# Shaping a helical minibinder against a DUF5405 protein

A methionine, a flexible and greasy side chain, sits on one of the helices that form the site on this target, a DUF5405 domain-containing protein from Enterobacterales. Every structure and binding outcome here is computed, not measured.

Target sequence: MAKTFNWVFINNWFAIAKCDDSSFILADIRMDKETKVNNYPVRAVYSNKLTLIADITNLCVKRGVYLKTITTPSELMRESHHFNELSQQALFQLDN

Starting binder: MEDLEVLLAESQKAIDNKDIKKLKSILKKVKKIAKESEKRLESSDDFDDSFYFTVLRLIVDALEDSIEKLEEEAKQ

Here is the predicted structure of the unmutated complex.
């Protein structure tokens, strides 16, 4: 039977869901051009919440560097903390 | 446990100075710390450990990118 995933958004770029009781899915957020509905291609599966948060934070900060919204060490520290907090908030939503 | 602000400042200074020898020295040090930090995540329940590992990994990436660019420039 089809599994239902309860997607929780980190931001406009990434979403997470529970795969089962002890694992988590990290996915991109992609809009299907024809239907205008979001798809969630799986990027990785995790059994450790801290590793999941670290990867989400790293991906978001690297994109900020690429987009030039993060350009100084002070900005890097602040944005790393911010994305870490967003990821924790999303995990708390999954556990409820 | 190494101070992340100190490591970031050292790294940025070496990047700005284009000091390849210093960059490689810092990279070796930070990679060792990052490996130890990654191992710690396996048994940790502290979200600050995730933050610490993330910043270390970002420093490694920045140093590697800078070294690569400087070595490519030296070929010209």
């Amino acid at each position: 039977m089809a599994k239902t995933f309860n997607w929780v958004f980190i931001n406009n770029w990434f979403a997470i869901a529970k795969c089962d009781d002890s694992s988590f899915i990290l996915a991109d957020i992609r809009m299907d051009k024809e239907t205008k509905v979001n798809n969630y291609p799986v990027r990785a599966v995790y059994s450790n919440k801290l590793t999941l948060i670290a990867d989400i934070t790293n991906l978001c900060v690297k994109r900020g560097v690429y987009l030039k919204t993060i350009t100084t060490p002070s900005e890097l520290m602040r944005e790393s903390h911010h994305f870490n907090e967003l990821s924790q908030q999303a995990l708390f939503q999954l556990d409820n | 446990m190494e101070d992340l602000e100190v490591l970031l400042a050292e790294s940025q200074k070496a990047i700005d100075n284009k000091d390849i020898k210093k960059l490689k020295s810092i990279l070796k040090k930070v990679k060792k710390i990052a490996k130890e930090s990654e191992k710690r995540l396996e048994s940790s329940d502290d979200f600050d450990d995730s933050f610490y590992f993330t910043v270390l990994r970002l420093i490694v990436d920045a140093l590697e990118d800078s070294i690569e660019k400087l070595e490519e420039e030296a070929k010209q």

The binder has three helices and meets the target mainly through the third. Mutations always refer to the binder, and target residues are marked as such. Each mutant is built on the running best, initially the starting binder, and compared with it.

## I33->L, L41->A, F47->Y, R57->K

I33 has no steady contact. L41 touches target N48 and L50, F47 packs against target L50, I53 and Q88, and R57 forms a salt bridge with target D55. Are these mutations tolerated without loss of affinity?

Prediction: No, much affinity is lost, and no reliable pose emerges. The changes look mild, but three alter contact residues at once.

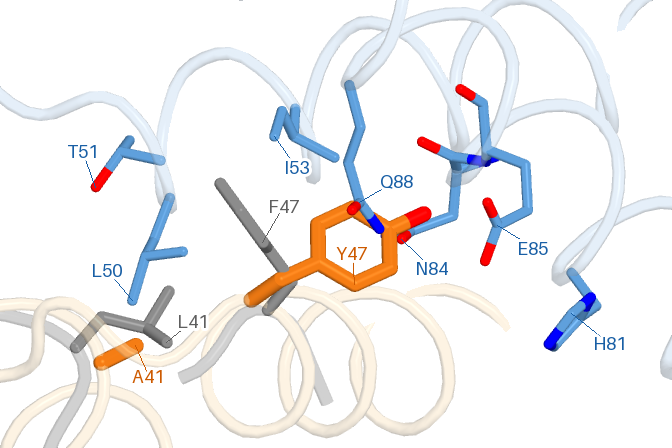
F47->Y and L41->A laid onto the earlier pose near target L50, I53 and Q88, with old side chains gray, new ones orange and target residues blue. Each close-up shows one of several predicted models, with close polar atoms joined by dashes; the text follows the consensus of the predictions, so the two can differ.

## E42->S, D45->Y, D46->E, R57->G

E42 grazes target N48, the loop aspartates graze target L50, and R57 pairs with target D55. Does this mutant sacrifice binding strength?

Prediction: Yes, heavily, and its placement is uncertain. Glycine cannot form the salt bridge and may also loosen helix 3.

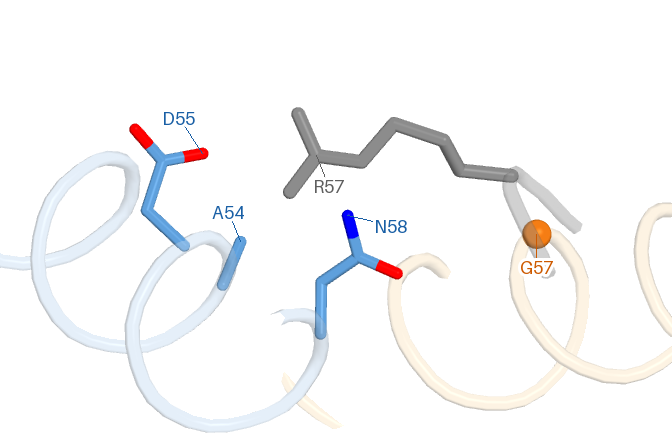
R57->G beside target A54, D55 and N58.

## D45->R, F51->S, R57->M, L58->A

D45 skims target L50 and R57 bridges to target D55. F51 rests on target M77, S80 and H81, and L58 on target V61, K62 and L76. Would you expect these changes to help engagement?

Prediction: No, they should hinder it severely. No dependable complex appears, plausibly because two large nonpolar side chains and a charge pair go together.

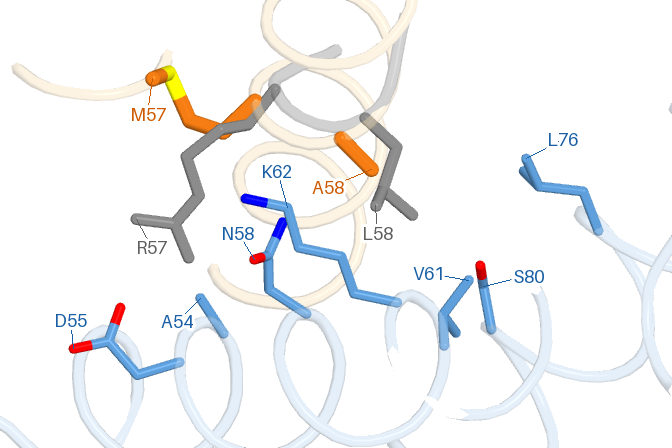
L58->A and R57->M laid onto the earlier pose near target D55, V61 and L76.

## L8->A, F51->Y, I59->F, A62->L

L8 and F51 both touch target M77, while I59 and A62 make no steady contact. Does the binder attach better after these mutations?

Prediction: Yes, far better, and all four enter the running best. F59 reaches target L76 and M77, L62 and A8 meet target P73, and Y51 hydrogen-bonds to the backbone of target H81. Covering more of this nonpolar patch probably helps, though no mutation is isolated.

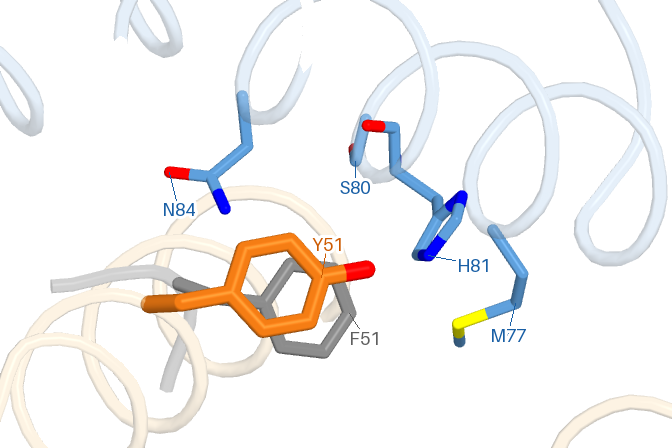
F51->Y among target M77, S80, H81 and N84.

## D45->E, T54->S

D45 brushes target L50, and T54 leans on target T57. Does this pair improve binding?

Prediction: Yes, and both are carried forward. S54 touches target A54 as well as T57, while E45 remains peripheral. Serine may let the helices settle closer, but the contacts offer no clear explanation.

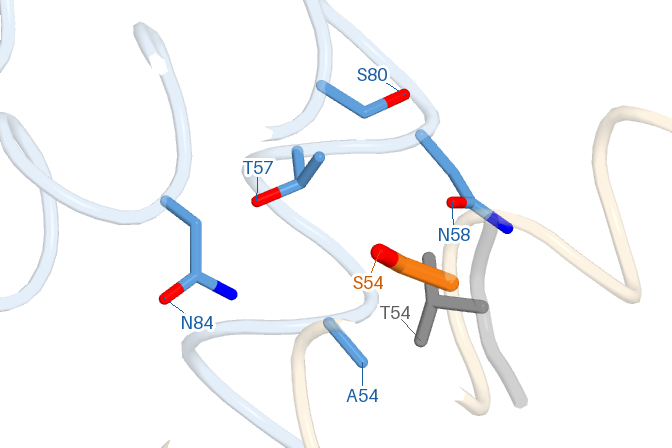
T54->S near target A54, T57 and N58.

## R40->E, D46->S, F47->M, S50->A

R40 has no steady partner. D46, F47 and S50 all touch target L50, and S50 hydrogen-bonds to the backbone of target L50 and A54. Does affinity survive these mutations?

Prediction: No, it falls sharply, leaving no trustworthy pose. Losing both the ring and the hydroxyl may unseat this end of helix 3.

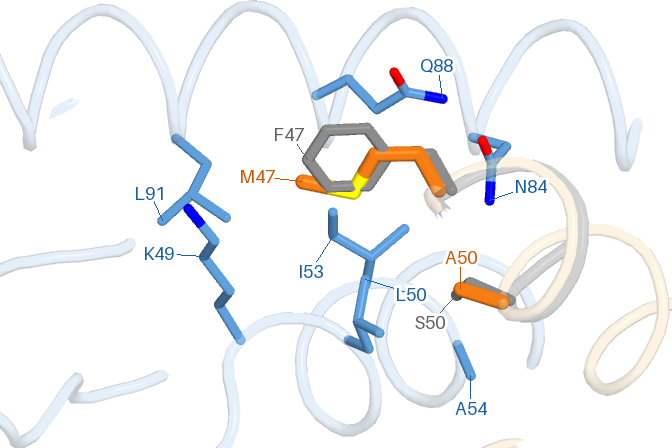
F47->M and S50->A near target L50, I53 and A54.

## V6->I, F47->Y, S50->I, F59->I

V6 lies outside the interface. F47 and S50 hold target L50, and F59 covers target P73, L76 and M77. Is binding strength sacrificed?

Prediction: Yes, greatly, and the binder finds no convincing position. Branched isoleucine may crowd position 50 and cover less than the ring at 59.

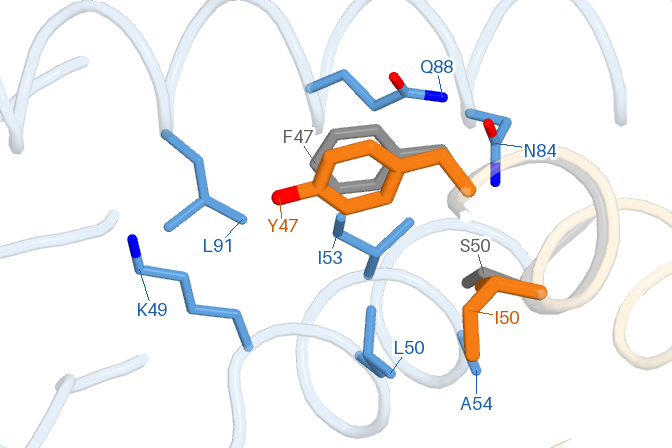
F47->Y and S50->I near target L50, I53 and Q88.

## L41->N, E42->T, E45->L, L62->W

L41 and E42 adjoin target N48, E45 grazes target L50, and L62 sits on target P73 and L76. Should these changes help engagement?

Prediction: No, they should hinder it greatly. W62 adds target V65 and T72, but N41 has no steady contact, and S50 and Y51 each lose a hydrogen bond. The bulky indole may disturb how the helix sits.

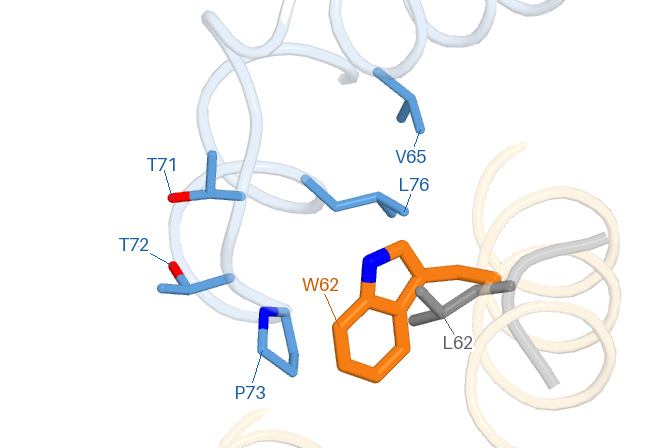
L62->W against target V65, T72, P73 and L76.

## F47->M, D61->V

F47 packs against target L50, I53 and Q88, and D61 forms a salt bridge with target K62. Does this mutant attach better?

Prediction: No, less well. M47 keeps the same partners, while binder V61 trades the bridge for contact with target Y66. Either the lost charge pair or the lost ring could be responsible.

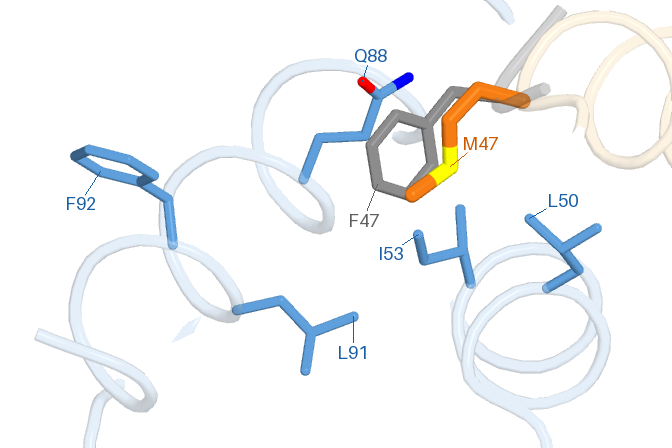
F47->M near target L50, I53 and Q88.

## E5->I, F47->S, Y51->N, R57->H

E5 and Y51 touch target M77, F47 covers target L50, and R57 pairs with target D55. Do these mutations improve binding?

Prediction: No, binding is much worse, and the binder shifts. S47 only skims target T51, N51 hydrogen-bonds to target N58, and H57 has no steady partner. The two rings and the arginine probably held the original alignment.

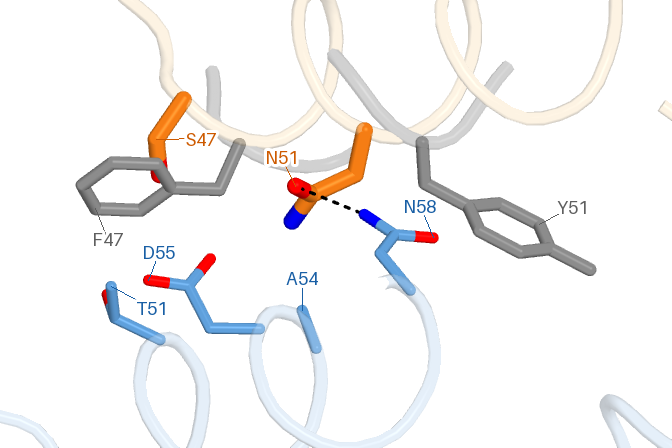
Y51->N and F47->S near target T51 and N58, with the old binder laid onto the new pose.

## D46->M, S50->F, Y51->S, L58->M

D46 and S50 border target L50, Y51 lies on target S80, H81 and N84, and L58 on target N58, V61, K62 and L76. Is this set tolerated?

Prediction: No, the loss is large and the pose unresolved. Putting a ring in serine's place and serine in a ring's place may create both a clash and a gap.

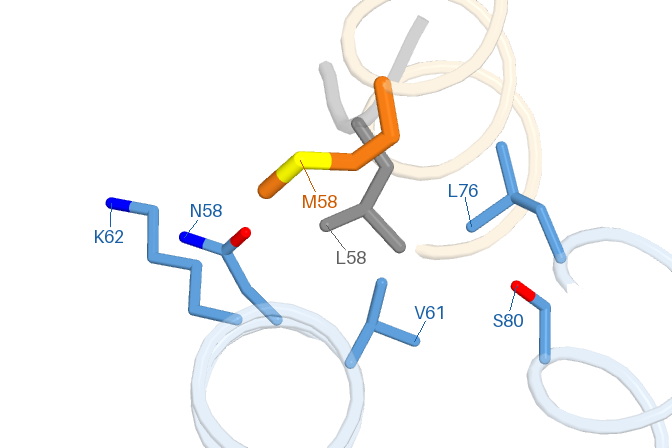
L58->M near target N58, V61, K62 and L76.

## F47->L, L62->W

F47 touches target L50, I53 and Q88, and L62 touches target P73 and L76. Does this pair cost binding strength?

Prediction: Yes, a great deal. L47 misses target I53 and L41 loses its contacts, although W62 adds target T72. Both tryptophan mutants fare badly, suggesting that extra bulk here is no advantage.

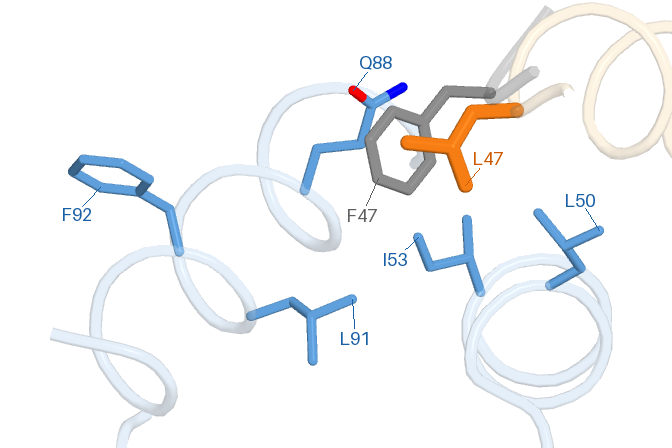
F47->L near target L50, I53 and Q88.

## A8->L, S37->A, L41->I, Y51->F

A8 touches target P73, S37 has no steady contact, L41 meets target N48 and L50, and Y51 hydrogen-bonds to the backbone of target M77. Would you expect better engagement?

Prediction: No, it should be much poorer. I41 keeps its partners, but F51 lacks the hydrogen bond. L8 meets target M77 while F59 loses target P73 and L76, so the larger residue may displace the ring.

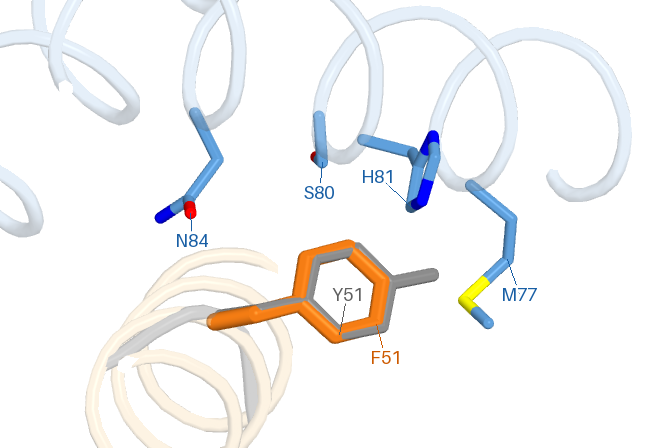
Y51->F among target M77, S80, H81 and N84.

## F47->L, S50->A, L58->G, D61->A

F47 and S50 contact target L50, L58 packs against target V61 and L76, and D61 pairs with target K62. Does the binder attach better afterward?

Prediction: No, less well. The serine's hydrogen bonds and the salt bridge vanish, and G58 hardly reaches the target. New contacts from L62 to target T71 and T72 may soften the loss. The drop is smaller than with F47->L and L62->W, which hints that tryptophan contributed there.

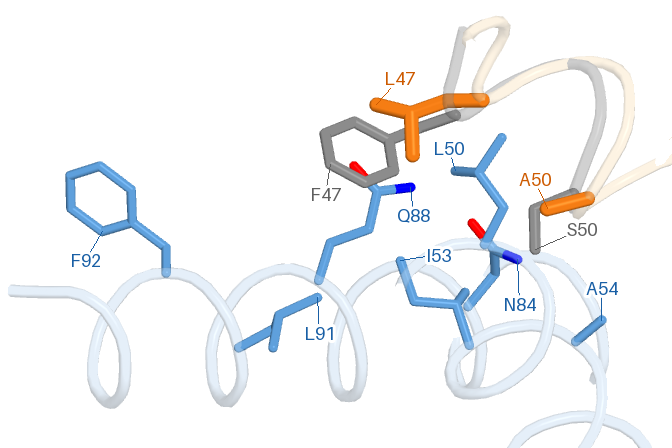
F47->L and S50->A near target L50, I53 and A54.

## S11->A, F59->A

S11 grazes target P73, while F59 spans target P73, L76 and M77. Does this pair improve binding?

Prediction: No, binding worsens. Neither alanine holds a steady contact. The ring has far more packing to lose, making its removal the likelier cause.

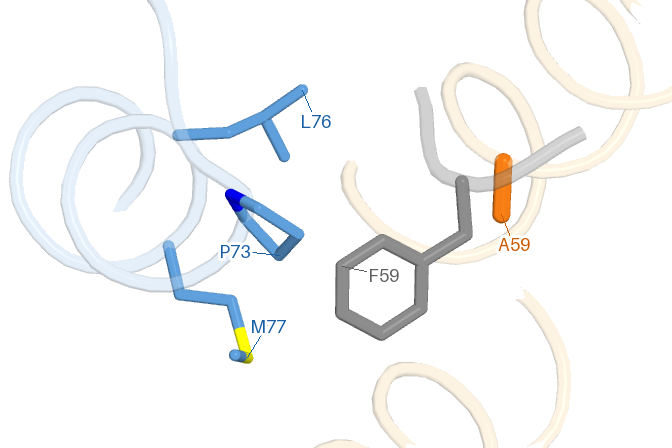
F59->A beside target P73, L76 and M77.

## E5->N, V6->A, L62->K, L70->D

E5 touches target M77 and L62 touches target P73 and L76, while V6 and L70 have no steady partners. Is affinity retained?

Prediction: Yes, and it even improves, so all four join the running best. N5 only grazes target M77. Binder K62 keeps target L76 and hydrogen-bonds to the backbone of target T71. Lysine's greasy stem and polar tip may suit this helix-loop edge, though the other mutations could contribute.

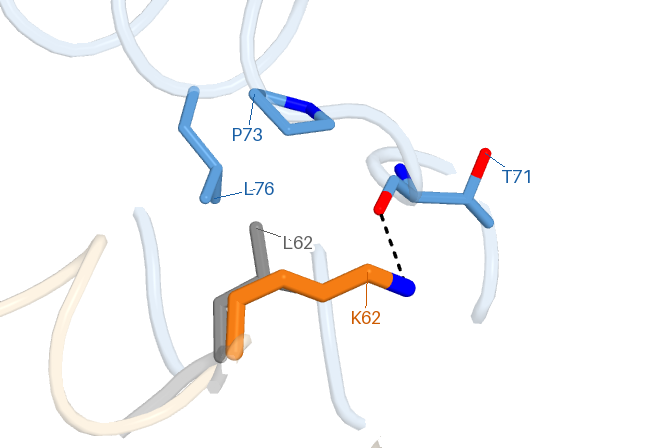
L62->K near target T71, P73 and L76.

## L41->M, S50->T, R57->Y, L58->A

L41 and S50 touch target L50, R57 bridges to target D55, and L58 rests on target N58, V61 and L76. Does this mutant give up binding strength?

Prediction: Yes, much of it, and no credible pose remains. Losing the charge pair along with the neighboring leucine plausibly weakens the middle of the interface.

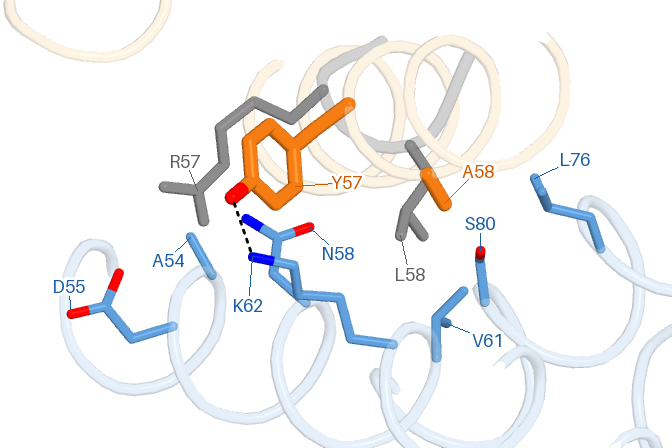
L58->A and R57->Y near target D55, V61 and L76.

## D46->S, S50->V

D46 brushes target L50, and S50 hydrogen-bonds to the backbone of target L50 and A54. Should this pair help engagement?

Prediction: No, it should hinder it. S46 stays peripheral, and V50 packs against target L50, I53 and A54 without those bonds. Nonpolar contact seems a poor substitute for the small hydroxyl.

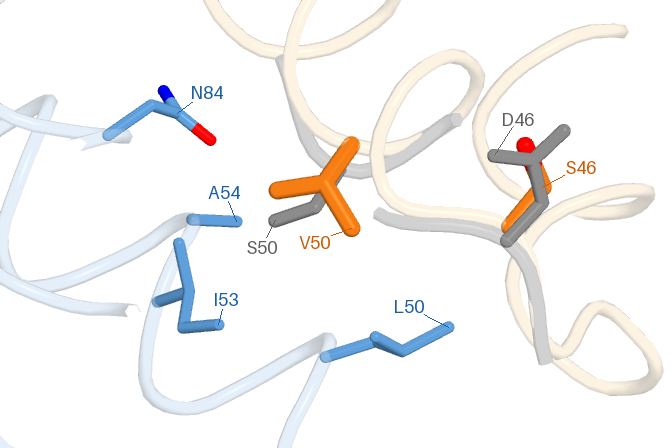
S50->V and D46->S near target L50, I53 and A54.

## F47->M, D61->V

This pair returns on the newer running best, where F47 also touches target K49 and D61 still pairs with target K62. Does it attach better here?

Prediction: No, far less well. M47 misses target K49, the bridge is gone, and both L58 and F59 lose target L76. That wider loosening may explain the steeper fall.

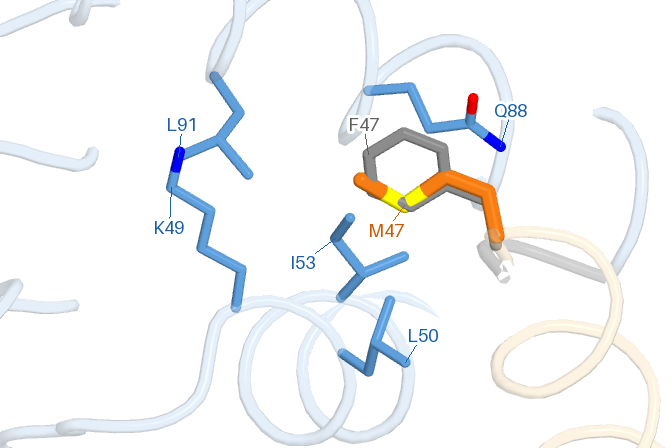
F47->M near target K49, L50, I53 and Q88.

## What this target wants

The best design combines L8->A, F51->Y, I59->F and A62->L with D45->E and T54->S, followed by E5->N, V6->A, L62->K and L70->D. It is predicted to bind far better than the start, with a confidently modelled interface.

Final binder: MEDLNALAAESQKAIDNKDIKKLKSILKKVKKIAKESEKRLESSEDFDDSYYFSVLRLFVDKLEDSIEKDEEEAKQ

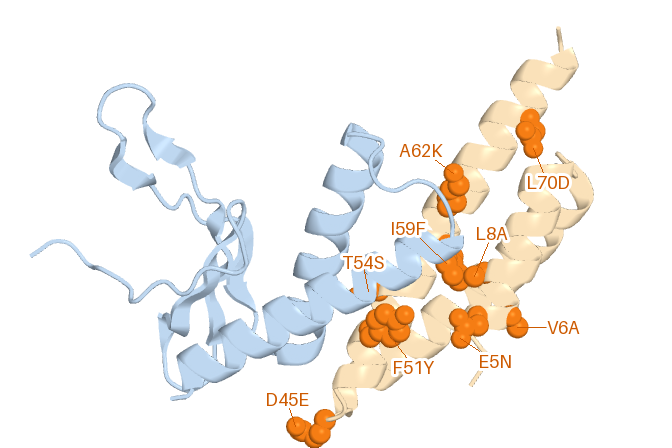
The final complex, with the target pale blue, the binder pale orange and side chains that differ from the start as orange spheres.

Because mutations come in groups, each preference is an inference. The predictions favor an interface carried by helix 3, with aromatic rings at three places: F47 against target L50 and I53, Y51 against target S80 and H81, and F59 across target P73, L76 and M77. They favor leucine at 58, small serines at 50 and 54 that can hydrogen-bond to the target backbone, and lysine at 62 reaching target T71. Binder R57 and D61 supply opposite charges for target D55 and K62, with a small A8 and a nonpolar L41 supporting from the other helices.

The predictions disfavor mutants that shrink those rings, remove either salt bridge, enlarge position 50 or place tryptophan at 62.